# Tuning a helical minibinder against a bacteriocin immunity protein

The starting design is an 84-residue minibinder that lays its first and third helices against a largely helical face of its target, a bacteriocin immunity protein.

Target sequence: MVNKTEVVNTMQALVSELQKNHAQSETTSYVSETLQKLKKSDGVAFTGSLQLFFNQANIVKISDNIQLNKEEKTLWRKLFAFNSLGNNLWGASL

Starting binder: SLIEAIRARRAIRRLYAINQEVASYLSEVLDDDPNPSEETRAILRSLVTIAISLIEAFIKKFPKYTPDQLLDFLRLFKRYLKNN

A model of the two together, with the target as the first chain:
């Protein structure tokens, strides 16, 4: 079971750092939009939105061609650790 | 059939894991060096090409079970190859 509070807090910290260094980037917009969806959702909707983020976020960042600094990398990795700590987020629906 | 749906679901899980790992690896390499060596670039292109091939094989085998998220991976990986 993924802890919503920890996920949201980690993603909020990441958005704050991205806004300092990459405010205009599509990556910042994408992470920010995802954060808003996660805050407003729970249960299956939350899990679905989070899994979509894990599927797409790195590709969005690669396409955006931005380079994360050390703090941003730390938060990015901490956020993605939630994907590997729980059960398969899609296991019940797939 | 039920058996076909079970097989498709198992394949989707593996493809998600593989594609997430490929995307994560690309992202980490490019964070460290946005202009990697040609040797490194060749490895990255090869990994992306393999990921695309696996998704396309899945679509061919299980066309009616293809989730939108796999199509998103396919589109973004093809864009990566076009630009790199």
């Amino acid at each position: 079971m993924v802890n919503k509070t920890e996920v949201v807090n980690t993603m909020q910290a990441l958005v704050s750092e991205l806004q300092k260094n990459h405010a205009q980037s599509e990556t910042t917009s994408y992470v920010s939009e995802t954060l808003q969806k996660l805050k407003k959702s729970d249960g299956v909707a939350f899990t679905g939105s989070l899994q979509l983020f894990f599927n797409q976020a790195n590709i969005v960042k690669i396409s955006d061609n931005i380079q994360l600094n050390k703090e941003e990398k730390t938060l990015w990795r901490k956020l993605f650790a939630f994907n590997s700590l729980g059960n398969n987020l899609w296991g019940a629906s797939l | 059939s039920l058996i076909e749906a079970i097989r498709a679901r198992r394949a989707i899980r593996r493809l998600y894991a593989i594609n997430q790992e490929v995307a994560s690896y690309l992202s980490e390499v490019l964070d460290d060096d946005p202009n990697p060596s040609e040797e490194t670039r060749a490895i990255l292109r090869s990994l992306v090409t393999i990921a695309i091939s696996l998704i396309e094989a899945f679509i061919k085998k299980f066309p009616k079970y293809t989730p939108d998220q796999l199509l998103d991976f396919l589109r973004l990986f093809k864009r990566y190859l076009k630009n790199n």

Binder helix 1 runs from the target's Trp90 and Leu94, past Asn58, to Lys61 and Lys73. Helix 3 lies alongside, meeting the target's Asn55 and Gln56, and both helices touch its Ile59 and Ile62.

Each mutant is compared with the parent sequence, meaning the best design up to that point. All structures and binding changes here come from computational prediction, not from observation.

## Helix 1 along the target's central helix

The predicted verdict on A23R is reduced binding. The binder's Ala23 rests against target Ile59, and with arginine there the complex cannot be modelled reliably. A long, charged side chain probably fits poorly where a methyl group meets a hydrophobic surface.

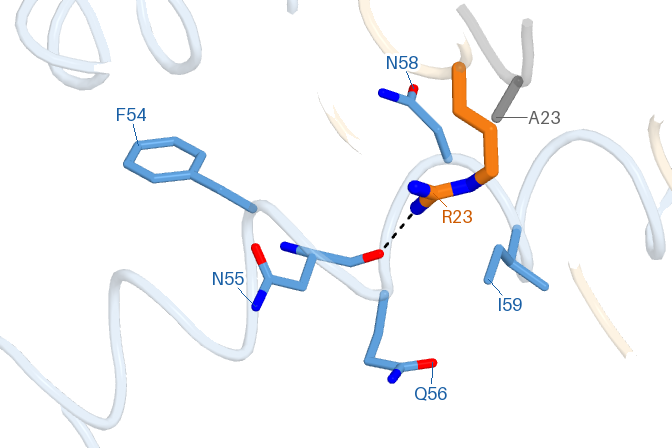
A23R near target Asn58 and Ile59, with the old side chain in gray, the new one in orange and target residues in blue. Throughout, dashed lines are the polar contacts of just the one model drawn; the text follows the consensus of the predictions, so the two can differ.

Relative to the parent sequence, D31Y is predicted to bind worse. The binder's Asp31 forms a salt bridge with target Lys61 and hydrogen bonds with Gln67 and the backbone of Leu68. The mutant has no dependable placement, but losing the charge that pairs with Lys61 is a plausible cost.

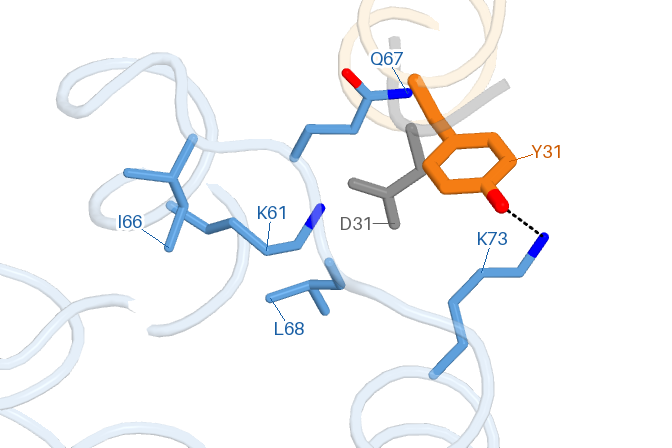
D31Y beside target Lys61, Gln67, Leu68 and Lys73.

The S27L variant loses affinity in the model. The binder's Ser27 hydrogen bonds to target Asn58 and Lys61 while nestling against Ile62. Leucine is bulkier and has no hydroxyl, which may be why no convincing bound arrangement emerges.

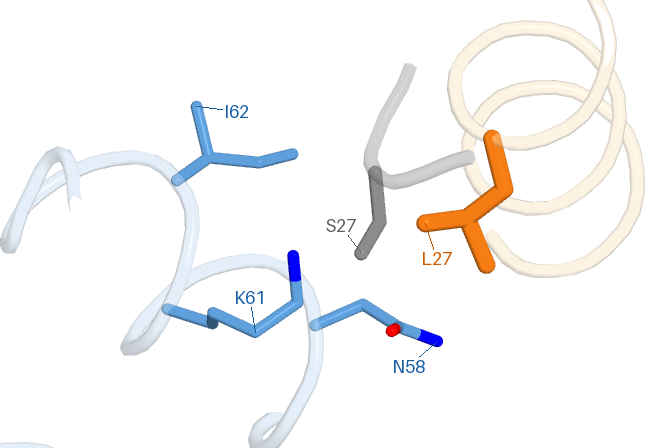
S27L laid onto the earlier design's pose, with target Asn58, Lys61 and Ile62.

On this prediction, Q20Y would make binding much stronger. The binder's Gln20 touches target Phe54 and hydrogen bonds to Asn55 and Asn83. Tyrosine gives up the Asn55 bond, keeps the other contacts and also reaches Trp90. Its ring likely suits these aromatic neighbors while its hydroxyl preserves polar bonding.

Elsewhere, binder Ser24 gains a hydrogen bond to target Asn58, Asp31 gains a backbone hydrogen bond to target Lys73, and Gln69 settles against target Gln56. Q20Y joins the parent sequence.

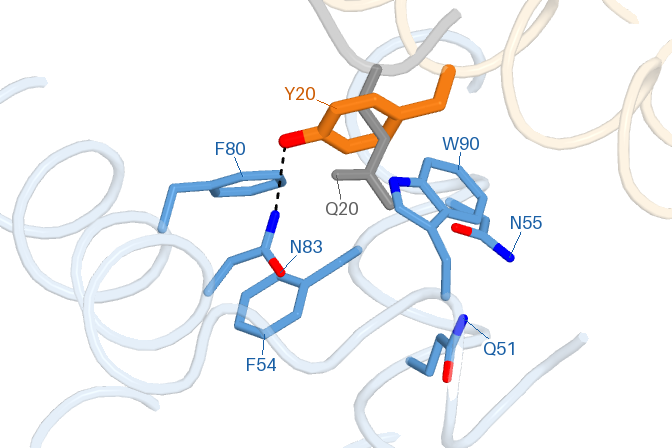
Q20Y among target Phe54, Asn55, Asn83 and Trp90.

## The flanks of the interface

For R79M, we'd expect binding to be weaker than the parent's. The binder's Arg79, on helix 3, makes a salt bridge with target Glu26 and a hydrogen bond with Ser63. Methionine still touches Ser63 but makes neither polar interaction, suggesting that packing alone is not enough here.

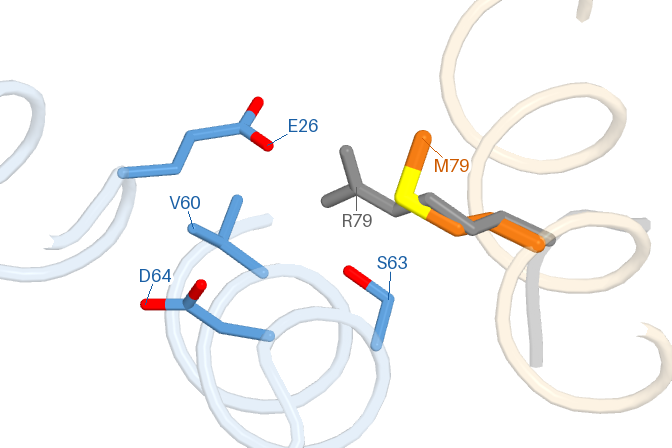
R79M near target Glu26 and Ser63.

The computed verdict on I12L is essentially unchanged binding. Neither side chain at this helix 1 position keeps up a contact with the target, consistent with a swap between similar residues mattering little. The parent retains Ile12.

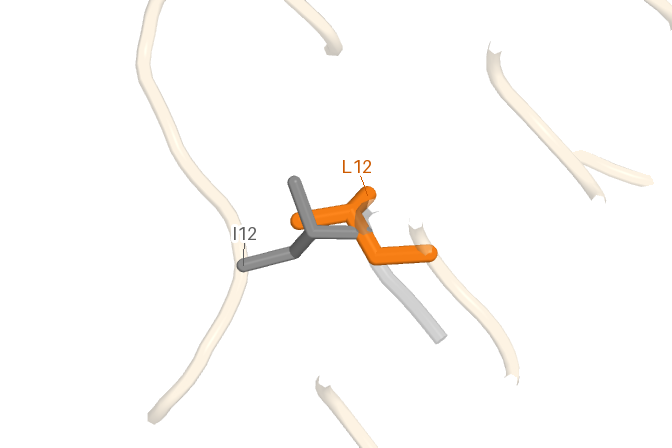
I12L, with no target residue close enough to be drawn.

Compared with the parent, R75W is predicted to bind far worse. The binder's Arg75 only grazes target Glu26, and tryptophan finds no lasting partner. Lost electrostatic attraction may contribute, but so faint a contact does not explain the size of the drop.

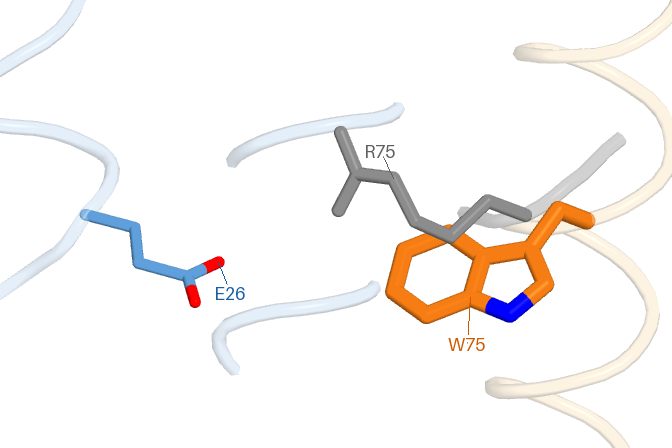
R75W with target Glu26.

The D72E variant roughly keeps its predicted affinity. The binder's Asp72 just reaches target Gln56, and the longer glutamate packs against it but brings negative charge close to target Glu26. Binder Tyr20 picks up target Phe80, while binder Gln69 and Leu76 lose touch with Gln56 and Ser63, respectively. These changes may cancel, and the substitution is not kept.

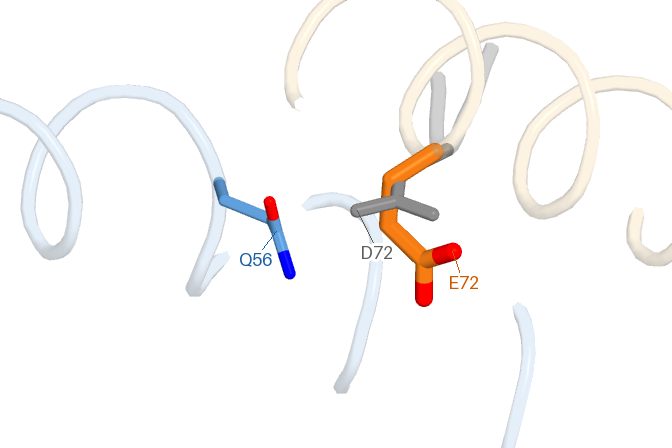
D72E beside target Gln56.

According to the model, R75K would make binding weaker. Lysine preserves the positive charge but loses arginine's glancing contact with target Glu26. The penalty is smaller than with tryptophan, so charge may be part of what this position supplies, with arginine's reach or shape also counting.

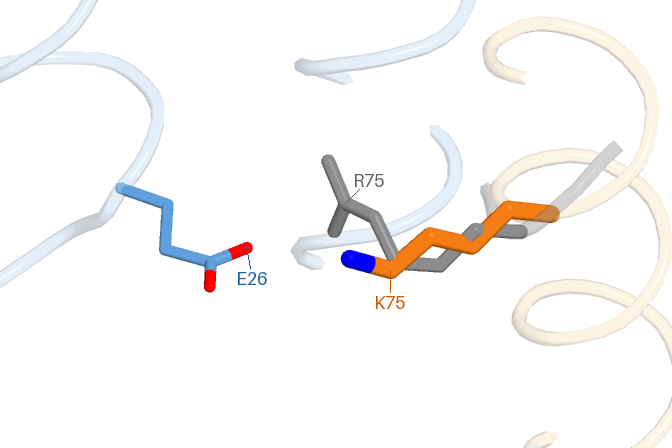
R75K with target Glu26.

## Along helix 1 and across to target Gln56

For Y20W/P34M, we'd expect binding to be far weaker than the parent's. Binder Tyr20 engages target Phe54, Trp90 and Asn83, while Pro34, in the loop after helix 1, leans on target Gln67. The mutant cannot be placed with confidence. Tryptophan may be too large, or the loop may need proline's stiffness, and the pair does not separate these possibilities.

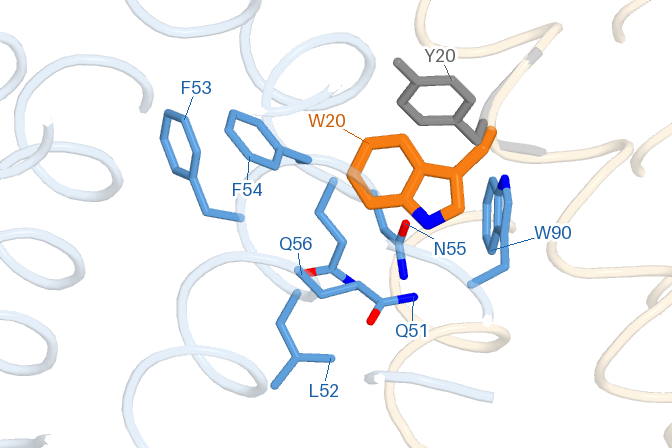
Y20W laid onto the earlier design's pose, with target Phe54, Asn55 and Trp90.

The predicted verdict on D32E/D72N is improved binding. In the parent, binder Asp32 has no steady partner, whereas the longer glutamate forms a salt bridge with target Arg77. On helix 3, Asn72 turns a marginal contact with target Gln56 into packing and a hydrogen bond. Either substitution could be responsible, and both enter the parent sequence.

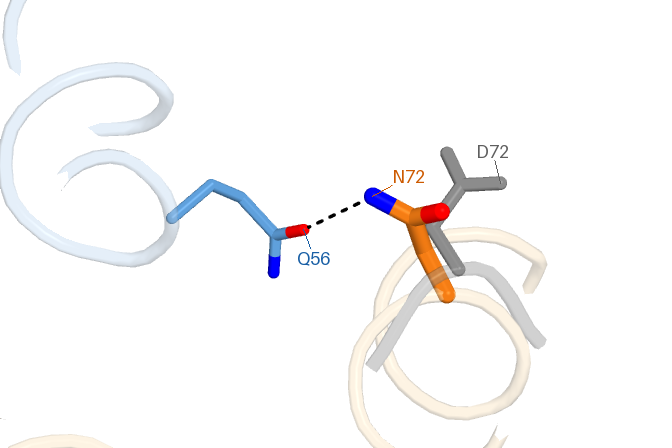
D72N beside target Gln56.

The R9I variant suffers a large loss of predicted affinity. The binder's Arg9, early in helix 1, hydrogen bonds to target Ser93, while isoleucine makes no sustained contact. Binder Gln69 also loses a hydrogen bond to target Asn55, although Tyr20 gains contact with target Phe80. A long polar side chain may help secure this end of the helix.

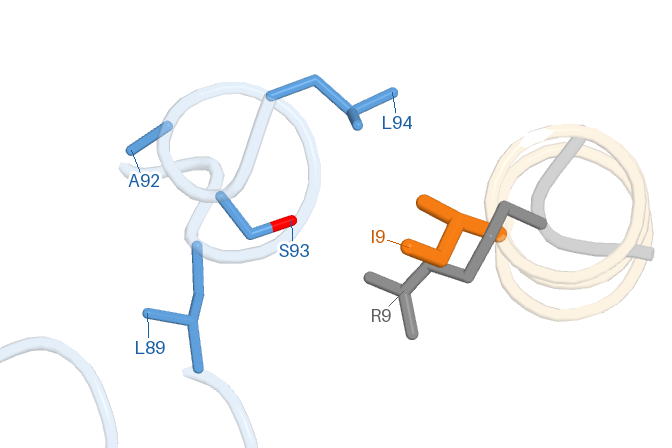
R9I near target Leu89, Ser93 and Leu94.

On this prediction, E21D would weaken binding. The binder's Glu21 brushes target Asn87, and aspartate, one carbon shorter, loses that contact. So small a change is a thin explanation, and aspartate's poorer fit in helices may also play a part.

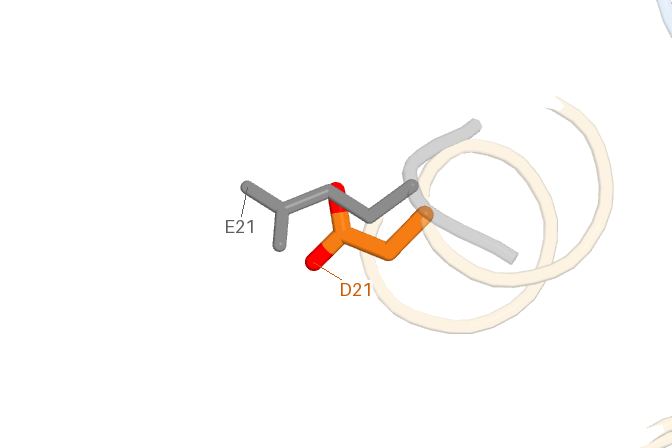
E21D, with no target residue near enough to be drawn.

## Helix 3 and the edges of helix 1

For P34E/L76K, we'd expect binding on par with the parent's. Glutamate in the binder's loop touches target Gln67 as proline does. Binder Lys76 keeps leucine's contacts with target Ile59, Val60 and Ser63, presumably through its hydrocarbon stem, and adds a salt bridge to Glu26. Meanwhile, binder Gln69 loses its hydrogen bond to target Asn55. With no net benefit, the pair is left behind.

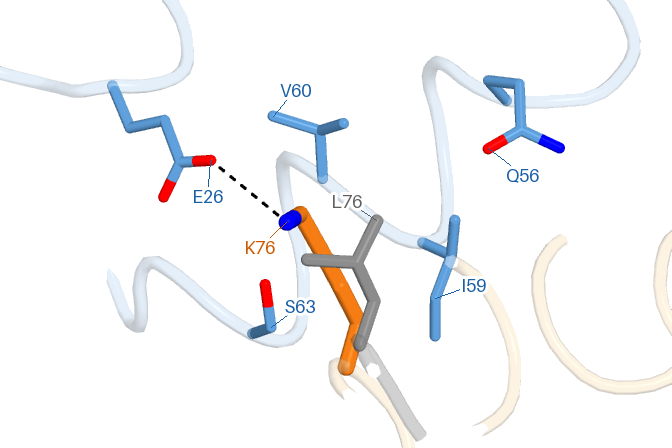
L76K with target Glu26, Ile59, Val60 and Ser63.

The modelled verdict on R13S/Q69Y is about the same binding. Binder Arg13 has no regular partner, and serine only skims target Trp90 and Gly91. Binder Tyr69 stays against target Leu52, trading glutamine's Asn55 bond and Gln56 packing for a backbone hydrogen bond to Gln56. Binder Tyr16 also meets target Asn55, and Arg79 bonds to the backbone of target Ser63. The contacts seem merely rearranged, and the parent stands.

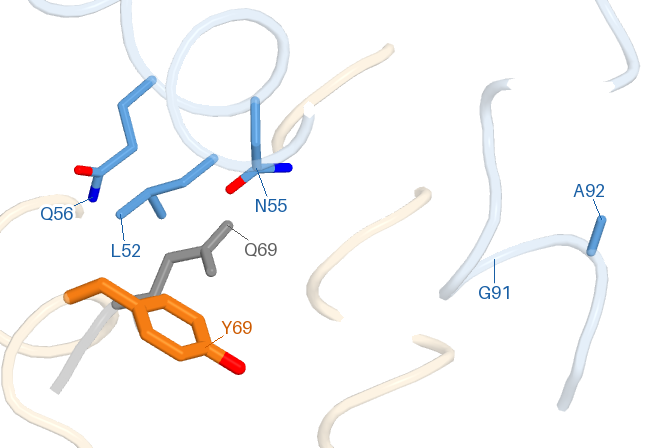
Q69Y near target Leu52, Asn55 and Gln56.

Relative to the parent, R13Q/E32F is predicted to bind about equally well, and it is not carried forward. Binder position 13 remains out of contact, and phenylalanine at 32 gives up the salt bridge to target Arg77. That bridge may be dispensable, or its loss may be offset by a new hydrogen bond from binder Arg79 to the backbone of target Ser63.

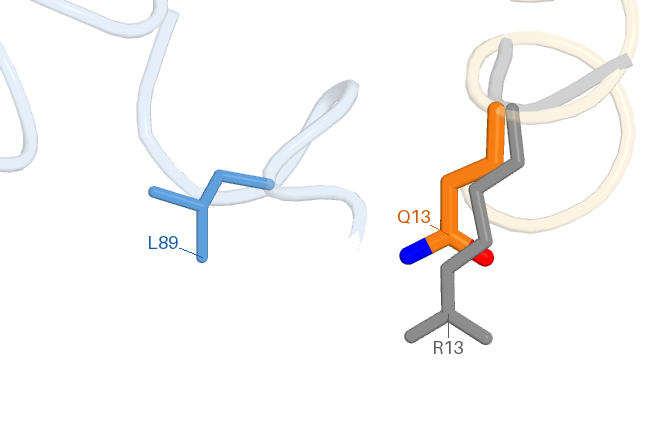
R13Q near target Leu89.

The A17G/Q69E variant loses affinity in the model. Glycine removes binder Ala17's light touch on target Asn87 and may loosen helix 1. Binder Glu69 keeps target Leu52 and makes a backbone hydrogen bond to Gln56, but loses the Asn55 bond. Tyr69 shows the same pattern in a mutant with no penalty, so the glycine or the added negative charge is a likelier cause.

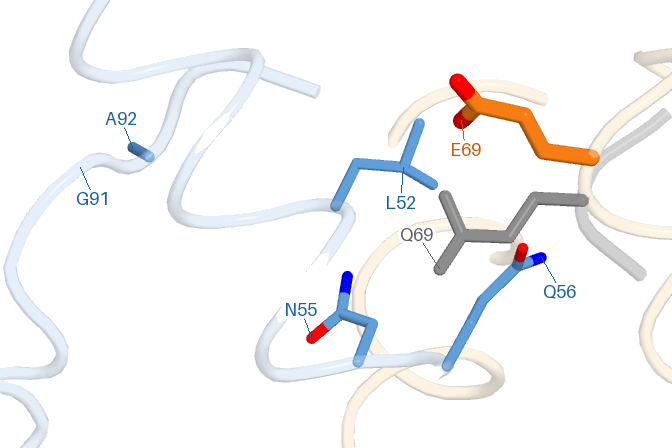
Q69E near target Leu52, Asn55 and Gln56.

## Around target Ile59 and Ile62

On this prediction, A23L/F77E would make binding much weaker. Binder Ala23 and Phe77 converge on target Ile59 from separate helices, and the mutant yields no trustworthy complex. Leucine may crowd a tight space, while glutamate would put a charge against a hydrophobic side chain. Either could do the damage.

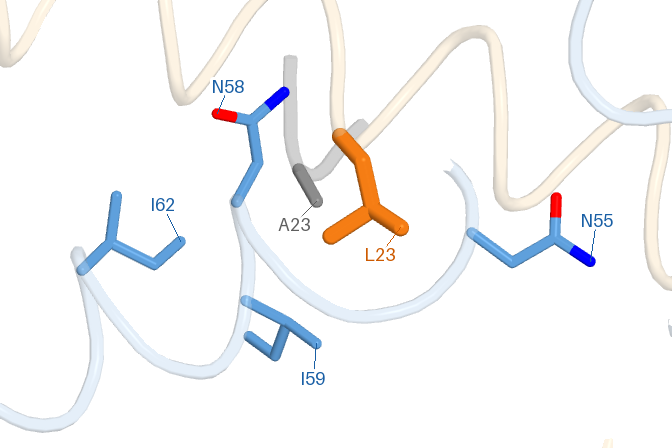
A23L laid onto the earlier design's pose, with target Asn58, Ile59 and Ile62.

For L26V/F73Q, we'd expect binding to be stronger than the parent's. Valine at binder position 26 maintains the contact with target Ile62. Binder Gln73 packs against target Gln56 and Ile59 as phenylalanine does, and adds hydrogen bonds to Gln56 and the backbone of Asn55.

Binder Tyr20 also gains target Phe80, while binder Leu30 loses its contact with Ile62, and binder Gln69 and Asn72 lose their hydrogen bonds to Asn55 and Gln56. Glutamine plausibly suits this partly polar spot, though its effect cannot be separated from valine's. Both substitutions are kept.

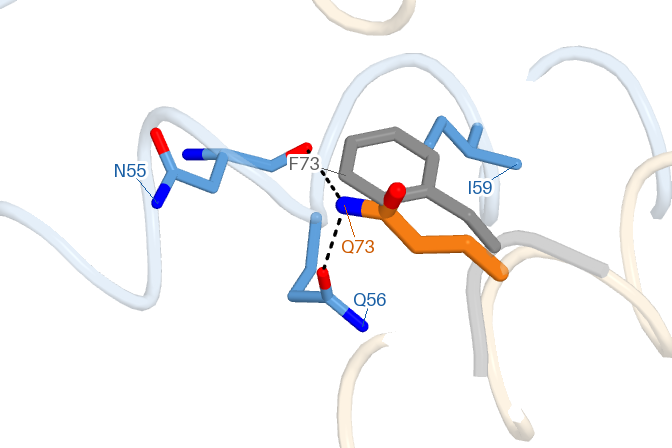
F73Q against target Asn55, Gln56 and Ile59.

## The interface as a whole

The best design in the series is Q20Y/L26V/D32E/D72N/F73Q. It is predicted to bind far better than the starting design, and its interface is modelled with confidence.

Final binder: SLIEAIRARRAIRRLYAINYEVASYVSEVLDEDPNPSEETRAILRSLVTIAISLIEAFIKKFPKYTPDQLLNQLRLFKRYLKNN

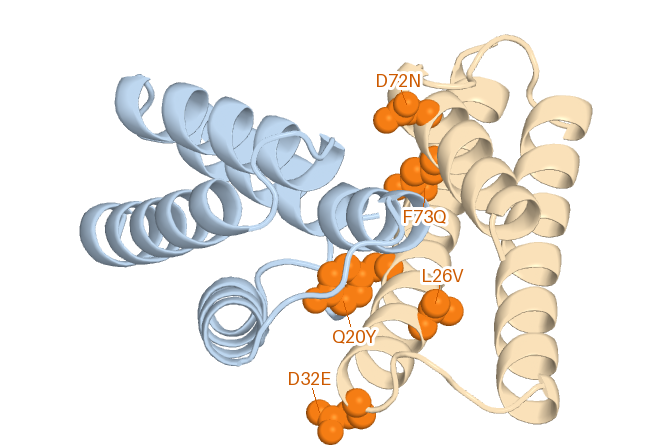
The whole final complex, with the target in pale blue, the binder in pale orange and side chains that differ from the start as orange spheres.

The predictions favor a binder that covers the target's Ile59 and Ile62 with nonpolar side chains, here Ala23, Val26, Leu76, Phe77 and Tyr80, and surrounds them with polar contacts. The clearest single gain comes from tyrosine at binder position 20, which combines aromatic packing with a hydrogen bond to target Asn83. Further along helix 1, the preference is for small residues at 23 and 27, with serine at 27 bonding to target Asn58 and Lys61, and for aspartate at 31 to pair with that lysine.

On helix 3, the predictions favor neutral amides at 69, 72 and 73, near target Asn55 and Gln56, although that support comes from paired substitutions and some alternatives are tolerated. They also favor keeping arginine at binder positions 9, 75 and 79 and glutamate at 21, while 12, 13 and 32 look more forgiving. The changes to avoid are added bulk at 23 or 27, loss of the charged partners for target Lys61 and Glu26, and, less certainly, tryptophan at 20, glycine at 17 or an acid at 69 or 77.